Mutating an antibody Fv against a bacterial SnoaL-like domain-containing protein

Target, the SnoaL-like protein: MTERSEASVETLKAITAAFNAHDLDAIMEFFAEDCSLDMPRGPEPWGQRLTGKDAVRAGLATRFAGLPDVHYGEDRHWVSGDLGVSEWLLTGTRADGEKVCVRGCDHWEFRGGEVIRKDSYWKIVEPAT

Starting Fv, numbered sequentially along each chain: VH: QVQLQESGPGLVKPSETLSLTCTVSGFLHSLELSHWVRQAPGKGLEWLGVILFEDIMAYNTPFTSRLTISVDTSKNQFSLKLSSVTAADTAVYYCAREDDFPLLHWGQGTLVTVSS VL: EIVLTQSPDFQSVTPKEKVTITCRASQSVKNWVHWYQQKPDQSPKLLIKHASTLASGIPSRFSGSGSGTDFTLTINSLEAEDAATYYCQQWYLFPLTFGQGTKLEIK

A model of the two together, with the target as the first chain:
Amino acid sequence: MTERSEASVETLKAITAAFNAHDLDAIMEFFAEDCSLDMPRGPEPWGQRLTGKDAVRAGLATRFAGLPDVHYGEDRHWVSGDLGVSEWLLTGTRADGEKVCVRGCDHWEFRGGEVIRKDSYWKIVEPAT
Amino acid sequence: QVQLQESGPGLVKPSETLSLTCTVSGFLHSLELSHWVRQAPGKGLEWLGVILFEDIMAYNTPFTSRLTISVDTSKNQFSLKLSSVTAADTAVYYCAREDDFPLLHWGQGTLVTVSS
Amino acid sequence: EIVLTQSPDFQSVTPKEKVTITCRASQSVKNWVHWYQQKPDQSPKLLIKHASTLASGIPSRFSGSGSGTDFTLTINSLEAEDAATYYCQQWYLFPLTFGQGTKLEIK
């Protein structure tokens, strides 16, 4: 039996590539049915928690709808057992034409090679004065 | 219970800006995932756009150059501005909110007529 | 963008009949189709979510089925109050899109 039992940097790079292709179906193939996503913003200390594969897919779809040219560059990845971290520079253009350029990271939890949790964080970029 | 109500002028002159406000009431603490949808007389429903994050919106492709959706969280309101209107923009305009993805909560709709 | 094509555009039906309305997507939308009912001069009302789940408060004579590209809304034993226009809508990819509508009239 050749199952993965823990996170790998190769998996995190493959996930990032699927995000940069804006391929929701490919992205969701990495996720378990009982997965969750904590969005980087929301009304709770953890942002907004989306539970289940359908909810997670819808949340990720909103990223691509809001930032149609979104790209995760300068990515770096670390793993330890079933835990992973991806760090990146997110770039994109808002509907009003304003540019987004922000560093952020994802904390990943895996089970049997599938993602069960994605916890996303963005730096807060303040306007220059 | 969440309630939505559209408000704004019912008549707009061609080439001017259509401006509407949706007021949200009930138990609710964010305006994210709030939508605008319109329906021309005798026609089907057309999705216009949605609030995704506080300052990030998604618009339907034909409207990206003319449509602005904005938020006033202090008043529990979100607004639509559609610039350079023509008679083709005559429609009933609805605000709507998701509840677990489908659009569950709809306003009554307000007719906006574009005419000289 | 994903085009949803409903069939038929219009149907005149007798009370207590079974009515079937179809919605075809231009590409797979998995089960991300929702159905709405709109009566004259009213806002749309959610009937079915995610292809087959009945929304809260909707009579059990309404049902939905399908996945991928082909979806069906079924009304068993039609009531006079079911005279309305019915829309499918996909939430699979942005932009969100609606079918063109199916108008049901009761004889």

All structures and binding effects described here were predicted by computation, and none was measured.

Round 1 changed W to K at light position 32 and Y to K at light 92, giving a far poorer predicted binder. Light W32 had rested against target D54 and A58, while light Y92 had hydrogen-bonded to target D25 and R57. The variant could not be placed reliably, and the starting design remained the template.

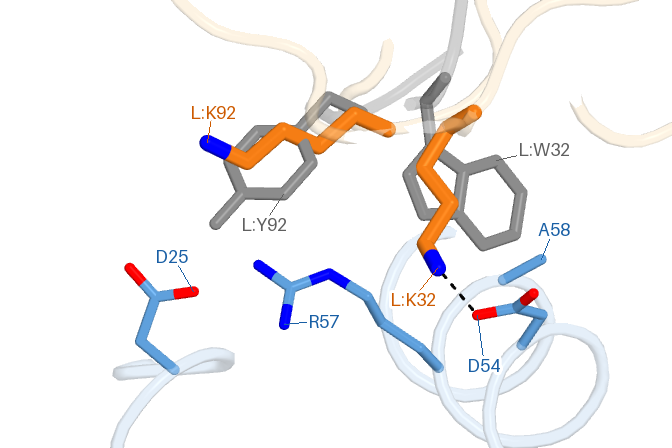
Light W32 and Y92 each changed to K, with old side chains gray, new ones orange, and target D25, D54, R57 and A58 blue. Only one of the repeated predictions is pictured each time, with dashes for its possible hydrogen bonds; some don't hold up in repeat predictions, and the text doesn't count them.

Round 2 combined L to G at heavy 33, A to G at heavy 58 and Y to F at light 92, and was far inferior by the score. No dependable pose emerged. Phenylalanine lacked the tyrosine's hydrogen-bonding hydroxyl, and heavy G58 lacked the methyl that had met target A65, so either loss could have mattered.

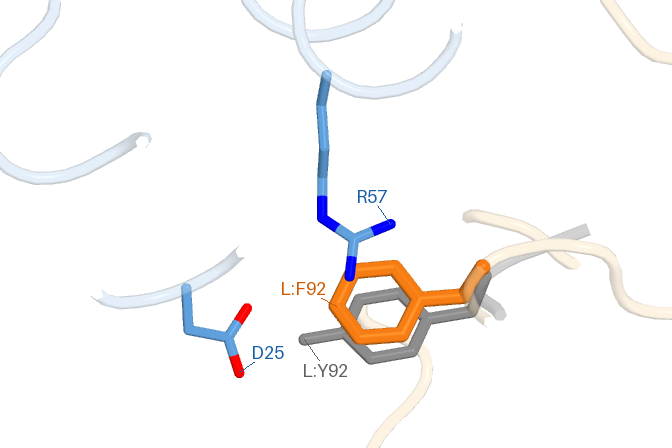
Y to F at light 92, overlaid on the template pose, with target D25 and R57.

In round 3, F to Y at heavy 53, N to Q at light 31 and Y to V at light 92 were together predicted to be very harmful. Heavy F53 had touched target M39, while light N31 had no stable partner. The pose again became uncertain, casting suspicion on the recurring loss of light Y92.

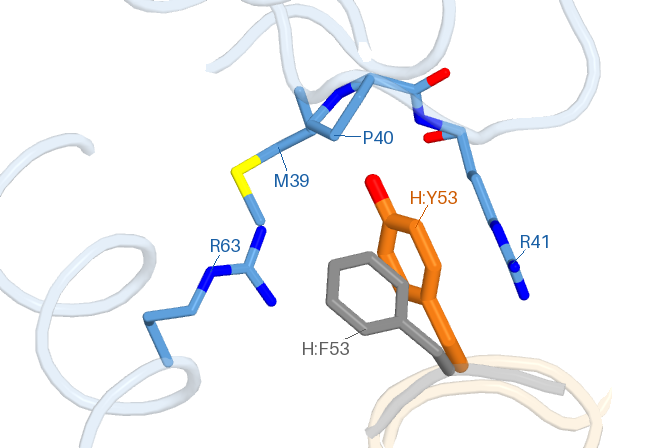
F to Y at heavy 53, overlaid on the template pose, with target M39, P40, R41 and R63.

Round 4, L to N at heavy 31, produced a much better predicted binder and the new template. The leucine had made no lasting contact, whereas the asparagine hydrogen-bonded to the target T51 backbone, paired main chains with target R49 and lay against L50. These polar anchors probably drove the accompanying shift in pose: heavy L33 reached target A58, heavy L52 moved from target T62 and A65 to M39 and Q48, and heavy F53 left M39.

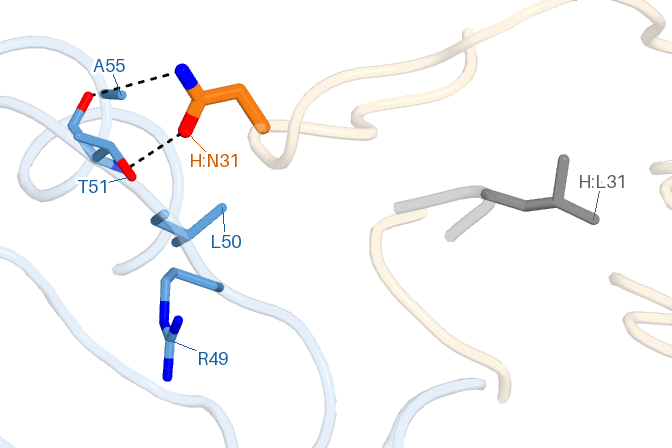
L to N at heavy 31, with the old binder overlaid on the new pose, near target R49, L50, T51 and A55.

Round 5 paired I to N at heavy 56 with V to L at light 33. The variant was expected to be a stronger binder and became the template. Heavy I56 had packed against target T62 and R63, but neither new residue consistently touched the target, so the contacts left the gain unexplained.

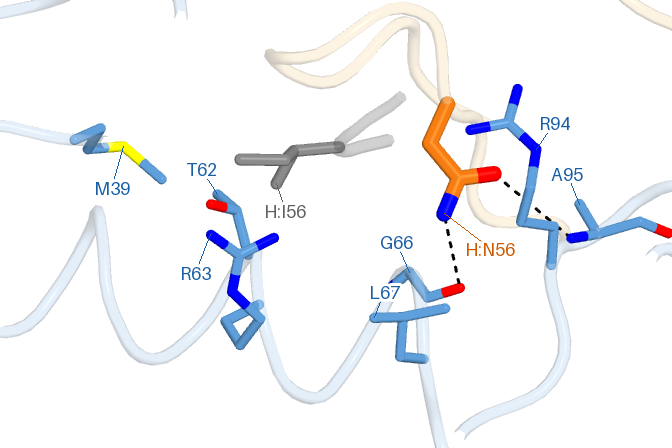
I to N at heavy 56, near target T62, R63 and G66.

Round 6 introduced L to R at heavy 52 and E to G at heavy 54, making a far poorer predicted binder. In this template heavy L52 had no steady partner, and heavy E54 leaned on target R41. Adding positive charge and removing an acid near that arginine may have been why no reliable pose was found.

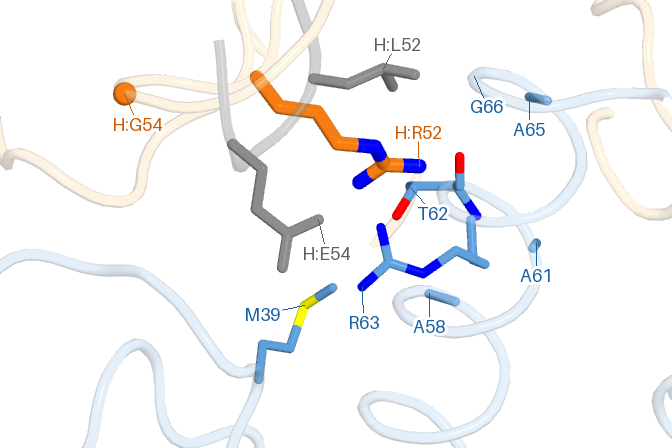
L to R at heavy 52 and E to G at heavy 54, overlaid on the template pose, near target M39, T62 and R63.

Round 7 tested F to Y at heavy 53 alone, which was predicted to be harmless but no improvement. The phenylalanine had only grazed target Q48, whereas the tyrosine covered the target loop at R41, G42 and P43. Despite the added contact, the template stayed unchanged.

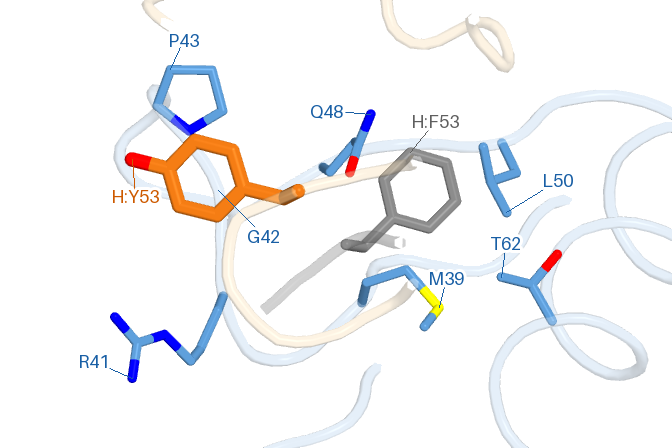
F to Y at heavy 53, with target R41, G42, P43 and Q48.

Round 8 made three heavy-chain mutations: L to F at position 33, F to Y at 53 and M to A at 57. Superior by the score, this became the template. Heavy L33 had merely brushed target T62, but F33 packed against target L50, A58 and G59. Heavy Y53 again covered the loop, and heavy 57 stayed peripheral. Given round 7, the new phenylalanine seemed the likeliest contributor, though it was not isolated.

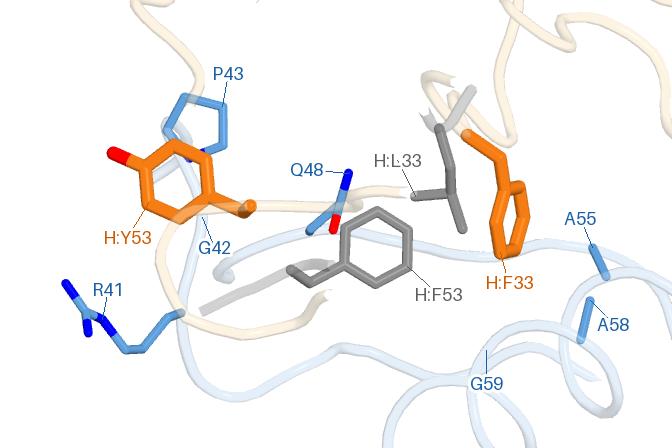
L to F at heavy 33 and F to Y at heavy 53, with target R41, P43, A58 and G59.

Round 9, A to P at heavy 57 with F to L at light 94, was about level by the score and was not kept. The proline hardly reached target G66. The leucine lost target A61 but retained T62 and A65, suggesting that a smaller hydrophobic group could serve there.

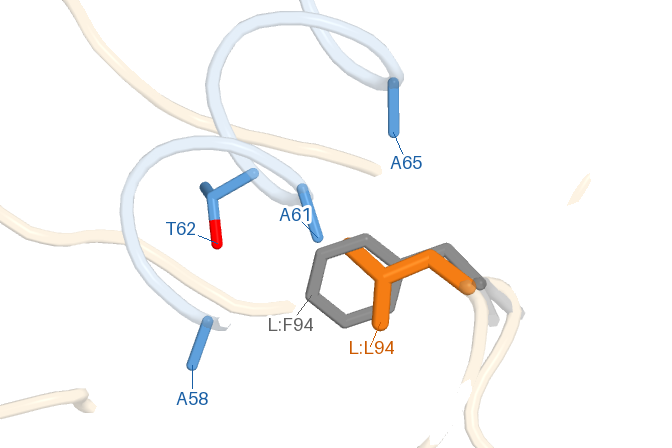
F to L at light 94, with target A61, T62 and A65.

In round 10, D to A at heavy 100 was predicted to be harmful. Neither residue steadily engaged the target, so the contacts offered no explanation. The aspartate may have helped shape its own loop.

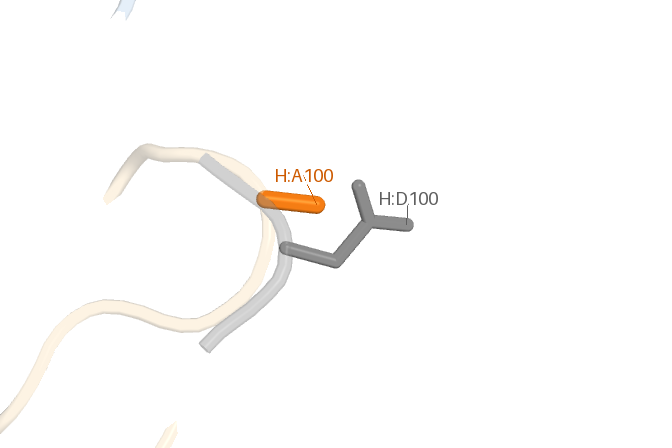
D to A at heavy 100, with no target residue close enough to draw.

Round 11 changed N to L at heavy 31, Y to E at heavy 53 and Y to S at light 92. The result was expected to be a much weaker binder. It had no trustworthy pose, having simultaneously lost the side chains that met the target's T51 backbone, R41 loop and D25.

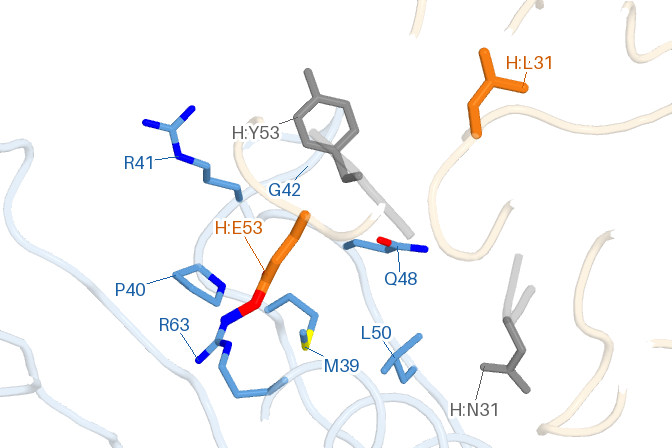
N to L at heavy 31 and Y to E at heavy 53, with target R41, G42, Q48 and L50.

Round 12 brought Y to Q at heavy 53, F to W at heavy 101 and F to A at light 94, and was far inferior by the score. The glutamine kept only target R41. Heavy F101 had covered target D54, A55 and A58, where tryptophan found no stable contact, and light A94 only skimmed target A65. Packing thinned at all three sites, so no single mutation could be blamed.

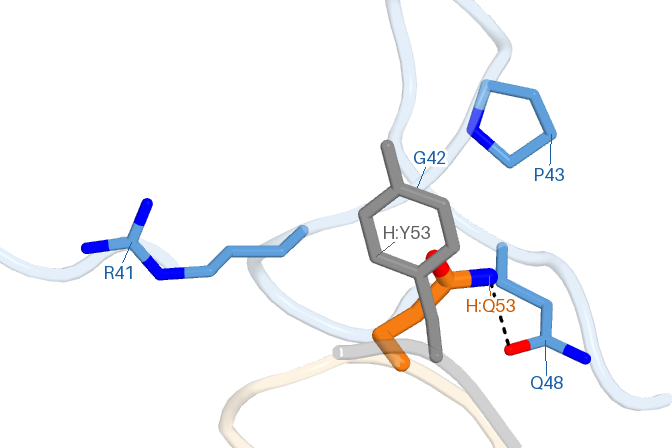
Y to Q at heavy 53, with target R41, G42 and P43.

Round 13, F to I at heavy 33, gave a poorer predicted binder. Isoleucine kept target L50 and reached A55 but lost A58 and G59. A flat ring apparently fitted over those small helix residues better than a branched chain.

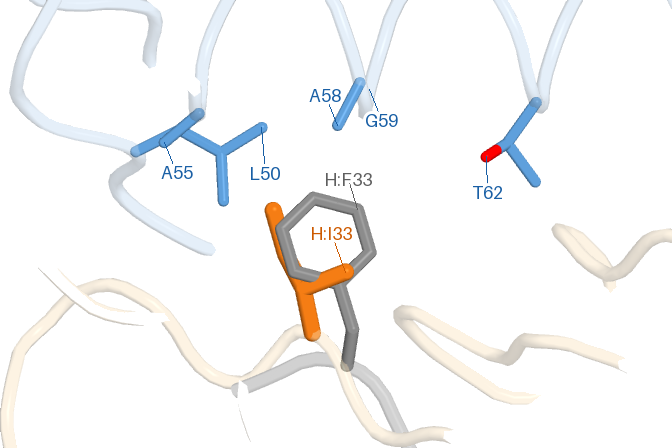
F to I at heavy 33, with target L50, A55, A58 and G59.

Round 14 combined N to L at heavy 56, E to G at heavy 98 and L to E at light 93, a set predicted to be harmful. Heavy L56 packed against target M39, T62 and R63, which asparagine had only grazed. Light 93 lost a faint touch on target L24, and heavy 98 had no steady partner either way. Indirect losses, including heavy L52's backbone hydrogen bond to target Q48, may have outweighed the new packing.

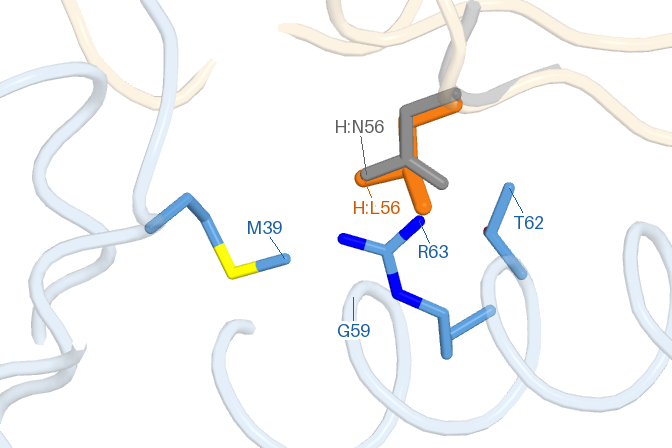
N to L at heavy 56, with target M39, T62 and R63.

With W to N at light 91, the round 15 variant was expected to be a weaker binder. Tryptophan had sat against target A58, whereas asparagine scarcely reached target R57. Heavy F101 also lost target D54, suggesting that the large ring had supported neighbouring packing.

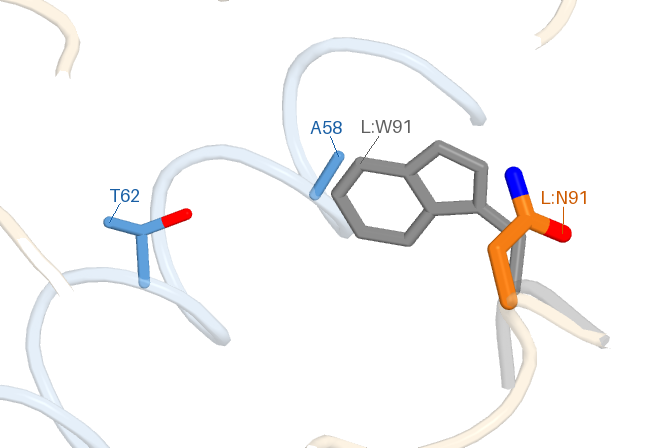
W to N at light 91, with target A58 and T62.

The best design was the round 8 template, a far better predicted binder than the start. Its new residues were heavy N31, F33, Y53, N56 and A57, and light L33.

Final sequence: VH: QVQLQESGPGLVKPSETLSLTCTVSGFLHSNEFSHWVRQAPGKGLEWLGVILYEDNAAYNTPFTSRLTISVDTSKNQFSLKLSSVTAADTAVYYCAREDDFPLLHWGQGTLVTVSS VL: EIVLTQSPDFQSVTPKEKVTITCRASQSVKNWLHWYQQKPDQSPKLLIKHASTLASGIPSRFSGSGSGTDFTLTINSLEAEDAATYYCQQWYLFPLTFGQGTKLEIK

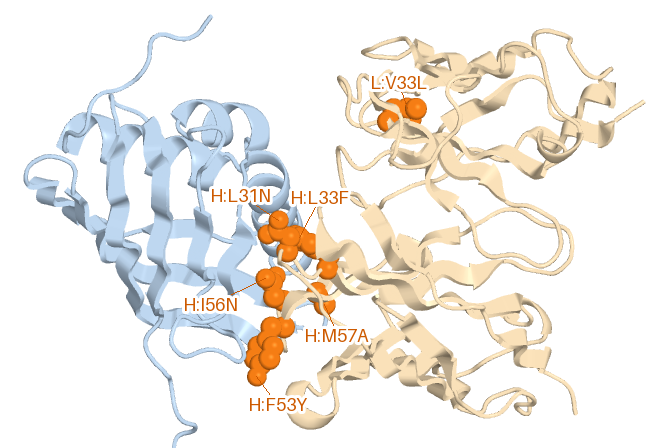
The final complex, with the target pale blue, the binder pale orange and the mutated side chains as orange spheres.

Overall, the predictions favored aromatic packing along the target helix from D54 to A65, supplied by heavy F33 and F101 and light W32, W91 and F94, with leucine apparently tolerated at light 94. They also favored polar anchors: an amide at heavy 31 for the target T51 backbone and, probably, tyrosine at light 92 for target D25 and R57. In the final model, acidic heavy E54 and D55 paired with target R41, and heavy 53 accepted phenylalanine or tyrosine.

The predictions argued against trading the rings at heavy 33 or light 91 for smaller side chains, removing heavy D100, or combining arginine at heavy 52 with glycine at 54. Every variant lacking light Y92 also fared badly, although each carried other mutations. Extra contact alone did not guarantee a better predicted binder.